Mutations in a nanobody modelled against a Frankia putative quinol monooxygenase

The target was a putative quinol monooxygenase from Frankia, or possibly one domain of it. The site lay where helices, strands and loops meet, and comprised many nonpolar residues, several glycines and a few charged side chains.

Target sequence: MSVVVVAVLKPLPERRAQVRAAFEAAFPLVHEQDAGCELYALHENDDEFVIVEKWTSEDLLDEHGTSAAMKTLVSGLDGGLAEAPVIRRLRAIPLGTASQGQL

Starting nanobody: QVQLQESGGGLVQPGGSLRLSCIASGRTFDIYEVGWFRQVPGKERTFVSGIEWGWNYPYYVNSVKGRFTISRDRAKNTVYLQMNSLKPEDTAVYYCAAKVGENEFDYWGQGTQVTVSS

The two are predicted to dock like this:
């Protein structure tokens, strides 16, 4: 069963460049190496970064959490966040068309 | 519907080490975070360390930073707290707790005693 994830990261203002660099280092690794990743997309507003993800299964999402790519990301984020990441694992509620109502 | 079971407490001399384990069972997919708290008799439980469940992102209160390490073994659904350089002030009952849904620690283990004395 596919899984959608939303991850919200709040950088310390003085560490925003460090946090951005950590994403830049890790995202290619996730895209290339972490099996089951259908989407891993970085977004931002003035205060935070948000990653929207889609995985083919819960098991492959679990493997991502301990992957070399994730270790690279977590290491690069060290000391850069105002608080722990907020991460939500989500089940789809399909409504409407697949293109408009599902990721 | 998460159940948590601690183990690994005991008696140790100052400067010694212990490794606590917290085994999670039930609907572990819904866990956002697991934390360790400690309680001295007659006082409120206080936060020690936590790990964000999805990214294995660890964090600590200042008094244990550098001495304690929290980690997770996904295959065993277990969270560990490695406690090094233990001090008498670390003596307490240690509880693991899980956040599910809202931003509160809703599920608690029964506790494991850690005693640091010379």
């Amino acid at each position: 069963m596919s899984v959608v994830v939303v991850a919200v990261l709040k950088p310390l203002p003085e560490r925003r460049a460090q946090v951005r660099a950590a994403f830049e280092a890790a995202f290619p690794l996730v895209h290339e190496q972490d099996a089951g990743c259908e989407l891993y997309a970085l977004h931002e507003n003035d205060d935070e970064f948000v990653i929207v993800e889609k995985w083919t299964s819960e098991d492959l999402l679990d493997e991502h959490g301990t992957s070399a790519a994730m270790k690279t990301l977590v290491s690069g984020l060290d000391g850069g966040l105002a608080e722990a990441p907020v991460i939500r694992r989500l089940r789809a509620i399909p409504l409407g068309t697949a293109s408009q109502g599902q990721l | 519907q998460v159940q948590l079971q601690e183990s690994g407490g005991g008696l140790v001399q100052p400067g010694g080490s212990l490794r606590l384990s917290c085994i999670a069972s039930g609907r572990t997919f819904d866990i956002y975070e697991v934390g360790w708290f400690r309680q001295v008799p007659g006082k409120e439980r206080t936060f020690v360390s936590g790990i964000e469940w999805g990214w294995n992102y660890p964090y600590y209160v200042n008094s244990v930073k550098g001495r304690f390490t929290i980690s997770r073994d996904r295959a065993k659904n277990t969270v560990y707290l490695q406690m090094n350089s233990l001090k008498p002030e670390d003596t307490a009952v240690y509880y693991c707790a899980a956040k599910v849904g809202e931003n509160e620690f809703d599920y608690w283990g029964q506790g494991t005693q850690v005693t640091v004395s010379s």

All structures and binding effects described here were computed, and none was measured. Residues are numbered sequentially along each chain, not by an antibody scheme. Each round mutated the binder and compared the variant with the incumbent, the best design so far. The first incumbent was the starting nanobody, which could not be placed reliably on the target.

1. I31E put an acid in CDR1 in place of Ile31, which had no assignable contacts. The mutation was computed to be neutral and was not kept. The binder's placement remained uncertain.

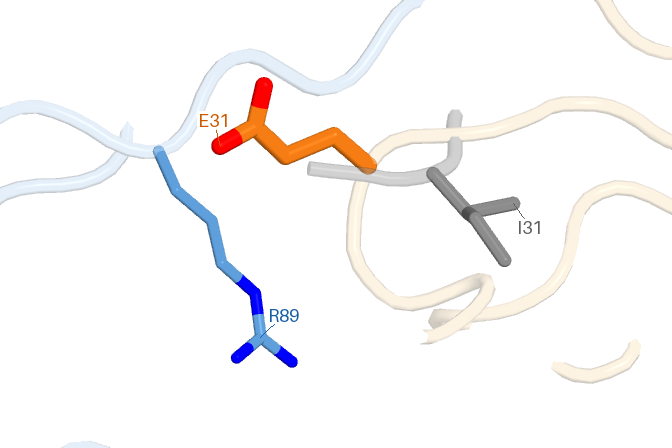
I31E near target Arg89, with the old side chain gray, the new one orange and target residues blue, as in all close-ups. Only one of the repeated predictions is pictured each time, with dashes for its possible hydrogen bonds; the description keeps to bonds found in a majority of the models.

2. Y32L in CDR1, G54L and Y57S in CDR2, and N103R in CDR3 replaced four residues with no known partners. Together they were computed to be unfavorable. No dependable pose emerged, and no single mutation could be blamed.

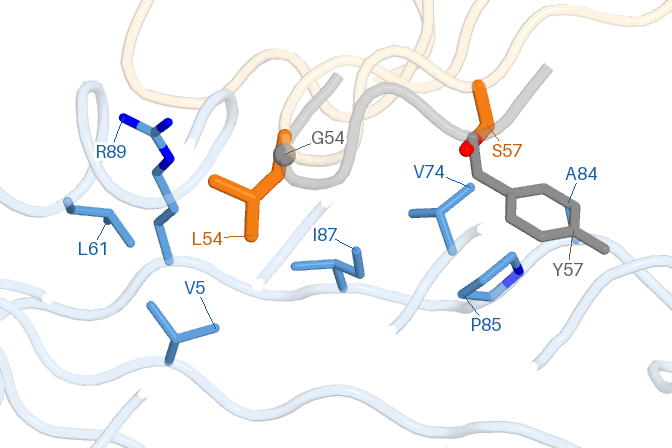
Y57S and G54L, with target residues including Leu61, Val74, Pro85 and Ile87.

3. E52F exchanged a CDR2 acid, its contacts still undefined, for an aromatic ring. The computed effect was unfavorable. With neither design securely placed, contacts offered no explanation.

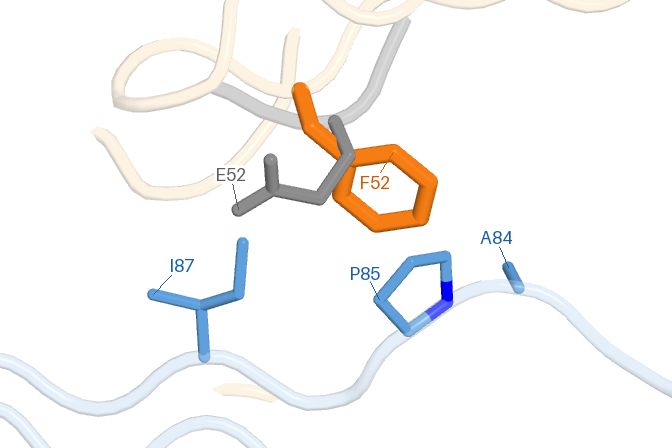
E52F, with target Ala84, Pro85 and Ile87.

4. W55L shortened Trp55 of CDR2, whose partners were likewise unknown. This was computed to be unfavorable, and the pose stayed unresolved. Leucine is also hydrophobic, so the size or flat shape of the tryptophan ring may have mattered.

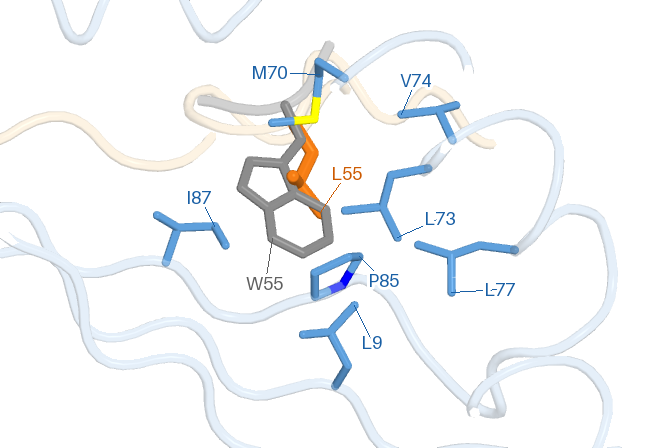
W55L, with target residues including Leu9, Met70, Val74 and Leu77.

5. Y32L and W55D removed two aromatic side chains, neither with established contacts. The pair was computed to be unfavorable and gave no reliable pose. The result was consistent with a need for Trp55, although it did not separate the two mutations.

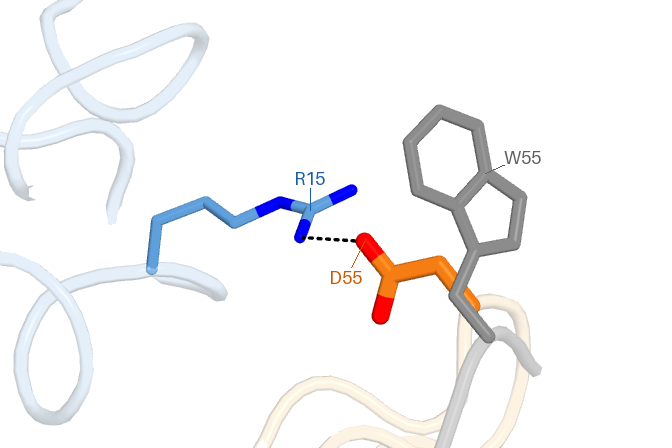
W55D, with target Arg15 and the old binder laid onto the new pose.

6. F29E in CDR1 and G54Y in CDR2 altered two residues without defined partners. The combination was computed to be favorable and became the incumbent. The binder now adopted a credible pose, with its Tyr54 against target Arg89 and its Glu29 making no consistent contact. A ring in place of glycine plausibly supplied new packing surface, but neither mutation was tested alone.

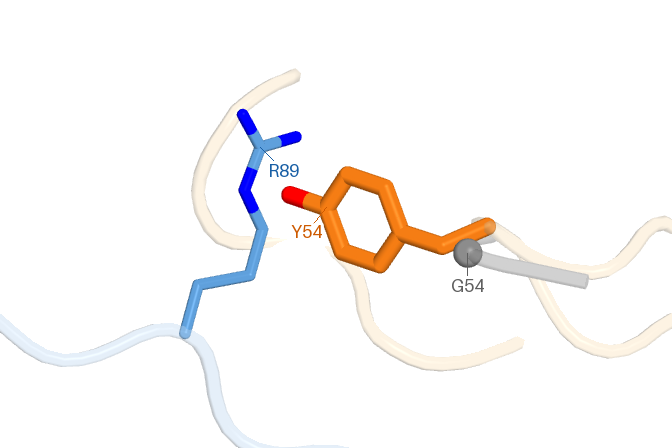
G54Y, with target Arg89.

7. E52Q removed the charge from binder Glu52, which rested on target Pro85 and Ile87. The computed result was essentially unchanged, and the incumbent stayed. Gln52 lay against target Ala84 instead. Binder Tyr32 gained packing and a backbone hydrogen bond with target Ile87, and binder Tyr54 reached target Gly65. These added contacts brought no net benefit, and the charge at position 52 appeared dispensable.

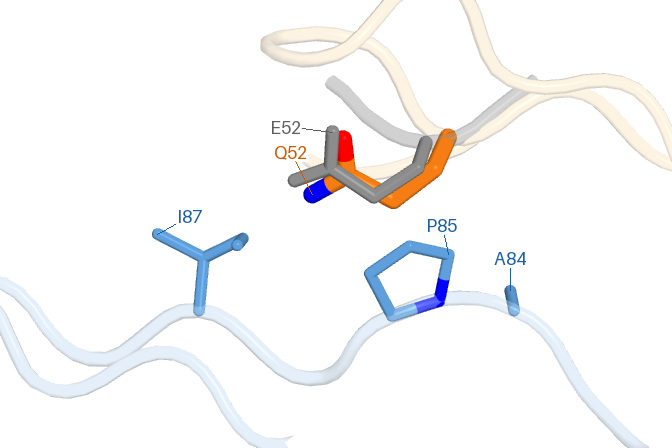
E52Q, with target Ala84, Pro85 and Ile87.

8. Y32K replaced binder Tyr32, which packed against target Arg88. Computed to be favorable, the mutation was carried forward. Lys32 only grazed target Ile87, but CDR2 shifted: Tyr54 traded target Arg89 for Gly65, and Trp55 traded target Ala7 for Val74. The gain therefore probably came from CDR2 settling toward the helical side of the site, rather than from any contact made by lysine.

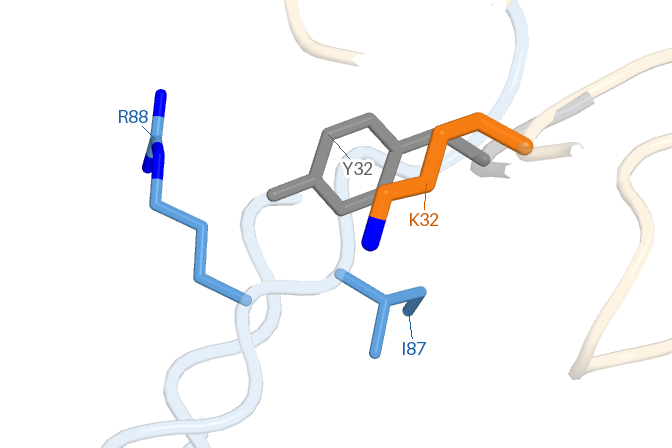
Y32K, with target Ile87 and Arg88.

9. I31E was applied to the new incumbent, where Ile31 had no persistent contact with the target. It was computed to be strongly unfavorable, and the binder lost its defined pose. Direct contacts did not explain this. Given the neutral result in round 1, the effect seemed to depend on the surrounding sequence.

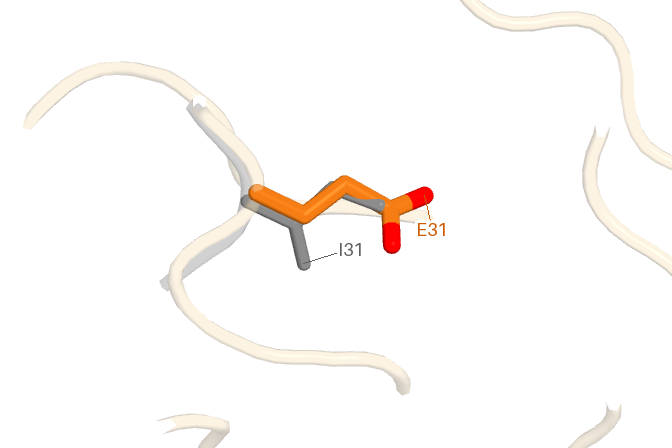
I31E, with no target residue close enough to be drawn.

10. E52Y and Y59L changed two CDR2 residues, Glu52 lying on target Pro85 and Tyr59 on target Ala84. The pair was computed to be highly unfavorable, leaving no trustworthy pose. Since phenylalanine at position 52 had also fared poorly, crowding by a ring there was a possible cause, though this round could not establish it.

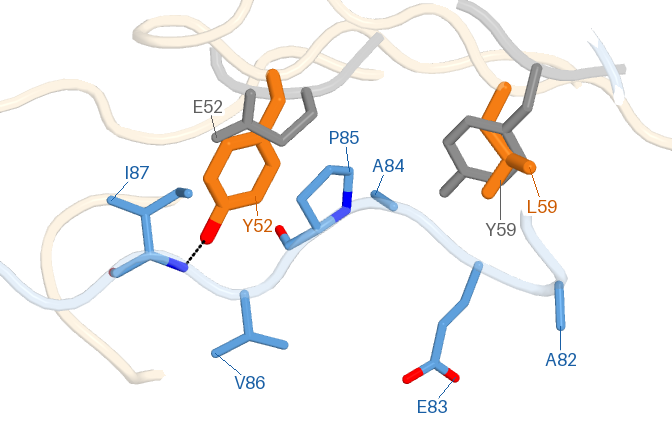
E52Y and Y59L, with the target stretch from Ala82 to Ile87.

11. Y59H put a smaller, more polar ring in place of binder Tyr59, which touched target Ala84. The computed effect was negligible, and the mutation was not adopted. His59 kept no regular contact with the target, suggesting that the tyrosine had contributed little.

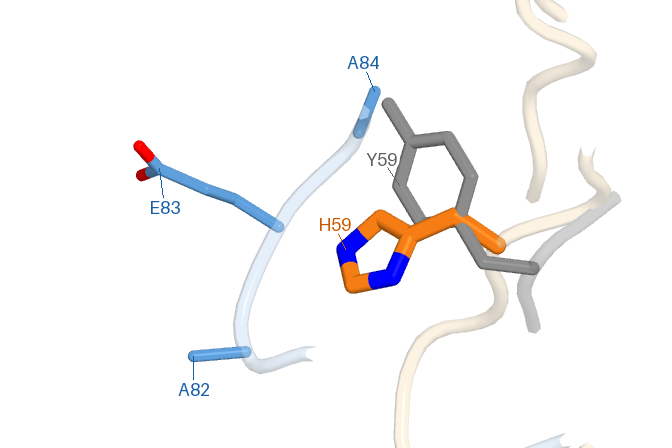
Y59H, with target Ala82, Glu83 and Ala84.

12. E52W and Y57M were introduced together. Binder Glu52 sat against target Pro85, while binder Tyr57 packed on target Leu77, Leu81 and Pro85 and hydrogen-bonded to the backbone of Leu77 and Gly79. The variant was computed to be severely unfavorable and could no longer be placed with confidence. Methionine lacks the tyrosine hydroxyl, and tryptophan put another large ring at position 52, so either could have been responsible.

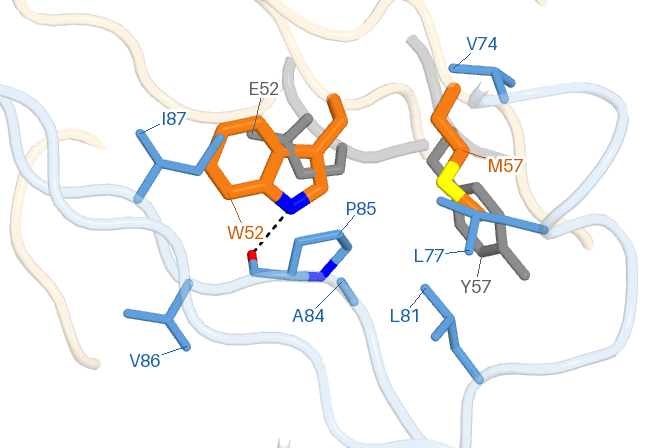
Y57M and E52W, with target residues including Leu77, Leu81, Ala84 and Pro85.

13. Y59L alone substituted a branched aliphatic side chain for the binder tyrosine lying on target Ala84. This was computed to be favorable, and the variant took over as incumbent. Leu59 packed against both Glu83 and Ala84 of the target. New hydrogen bonds to the target backbone ran from binder Tyr54 to Gly65 and from binder Tyr57 to Gly80 and Leu81. Leucine may have fitted this loop more snugly than either ring, letting CDR2 seat more closely. The result also implicated E52Y in the loss of round 10.

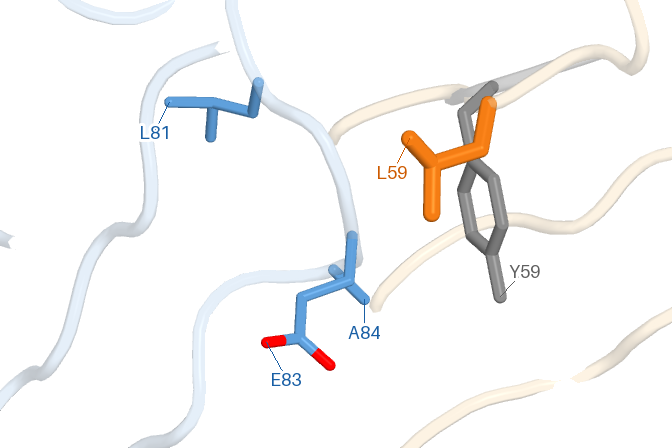
Y59L, with target Leu81, Glu83 and Ala84.

14. W55I, Y57T, L59E and E102G altered four contacting residues of the binder. Trp55 nestled among target Leu9, Ile51, Met70, Leu73, Val74, Leu77, Pro85 and Ile87. Tyr57 packed and hydrogen-bonded along the target's Leu77 to Leu81 segment, Leu59 lay on target Glu83 and Ala84, and Glu102 of CDR3 formed a salt bridge with target Arg88. The set was computed to be very unfavorable, and the pose became uncertain. Smaller side chains probably left the hydrophobic pocket underfilled, and Glu59 may have repelled target Glu83, but the effects were not separable.

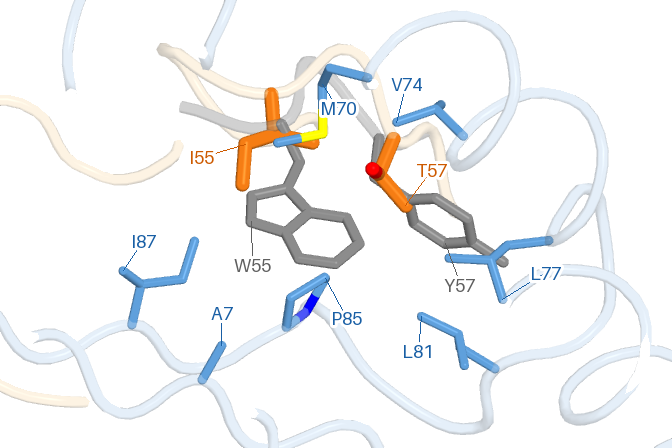
W55I and Y57T, with the variant laid onto the earlier design's pose and target residues including Met70, Val74, Leu77 and Leu81.

15. W55L, Y57I, L59H and E102Q changed the same binder residues, with their respective contacts to the target's pocket, loop backbone, Glu83 and Ala84, and Arg88. The computed outcome was again strongly unfavorable, with no convincing placement. Keeping positions 55 and 57 hydrophobic did not suffice in this combination, perhaps because aliphatic chains offer neither the breadth of tryptophan nor the hydroxyl of tyrosine.

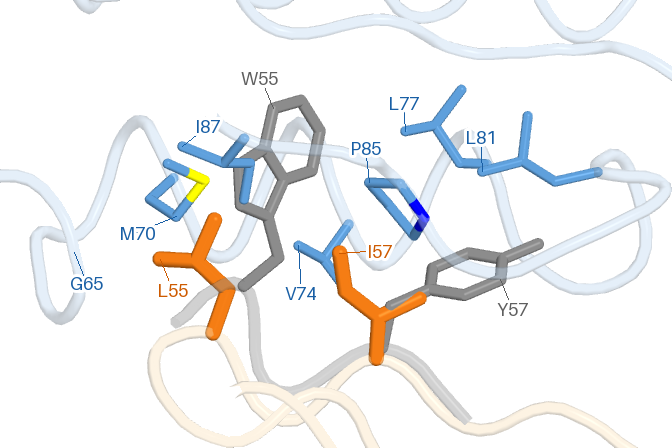
W55L and Y57I, with the variant laid onto the earlier design's pose and target residues including Met70, Leu77, Pro85 and Ile87.

16. E29L, D30F and I31E in CDR1, with G101F in CDR3, replaced four residues that had no lasting target contact. The group was computed to be favorable and was retained. None of the new side chains engaged the target consistently either. Binder Glu33 came to rest on target Ala84, while the salt bridge from binder Glu102 to target Arg88 disappeared. An indirect effect on loop shape was possible, but the contacts did not account for the gain. Notably, the set included I31E, which had been costly alone in round 9.

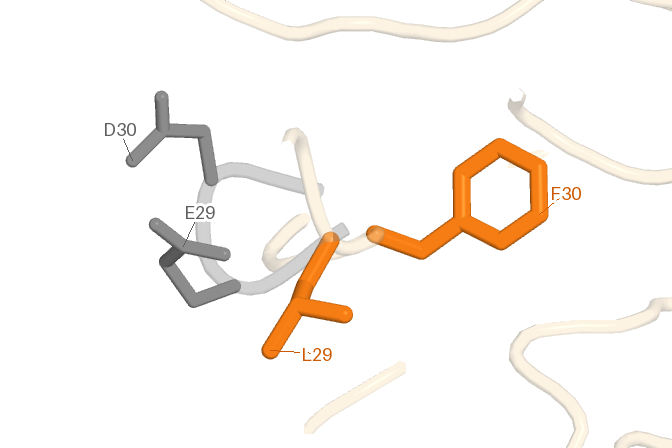
E29L and D30F, with no target residue close enough to be drawn.

The design from round 16 was the best overall. It differed from the start by F29L, D30F, I31E, Y32K, G54Y, Y59L and G101F and was predicted to bind far better, although its modelled interface was only moderately confident.

Final nanobody: QVQLQESGGGLVQPGGSLRLSCIASGRTLFEKEVGWFRQVPGKERTFVSGIEWYWNYPLYVNSVKGRFTISRDRAKNTVYLQMNSLKPEDTAVYYCAAKVFENEFDYWGQGTQVTVSS

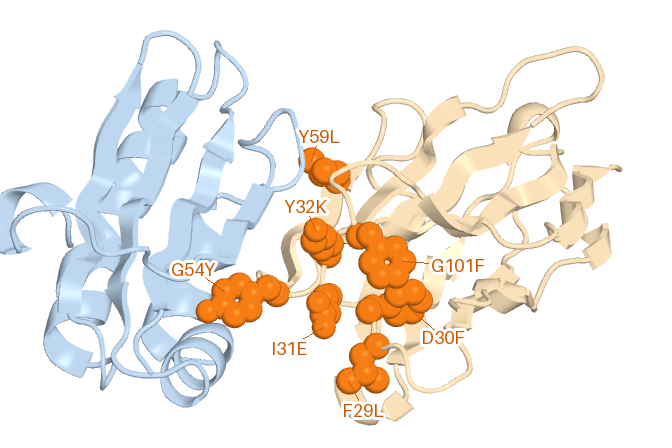
The whole final complex, with the target pale blue, the binder pale orange and side chains that differ from the start as orange spheres.

Against this target, the predictions favored an interface carried by CDR2. Binder position 55 called for a large aromatic side chain, with tryptophan filling the nonpolar pocket around target Leu9, Met70, Val74 and Leu77. Tyrosines on either side combined packing with hydrogen bonds to the target backbone, Tyr54 at Leu61 and Gly65, and Tyr57 at Leu77 and Gly79 to Leu81. Leucine was preferred at binder position 59, beside target Glu83 and Ala84. Glutamate or glutamine suited position 52, near target Ala84 and Pro85, and lysine was favored over tyrosine at position 32.

The predictions argued against aromatic rings at position 52 and against replacing Trp55 or Tyr57, although Tyr57 was only ever changed alongside other residues. The salt bridge to target Arg88 appeared expendable. Mutations away from the interface, such as I31E, had computed effects that varied with context and were best judged afresh in each design.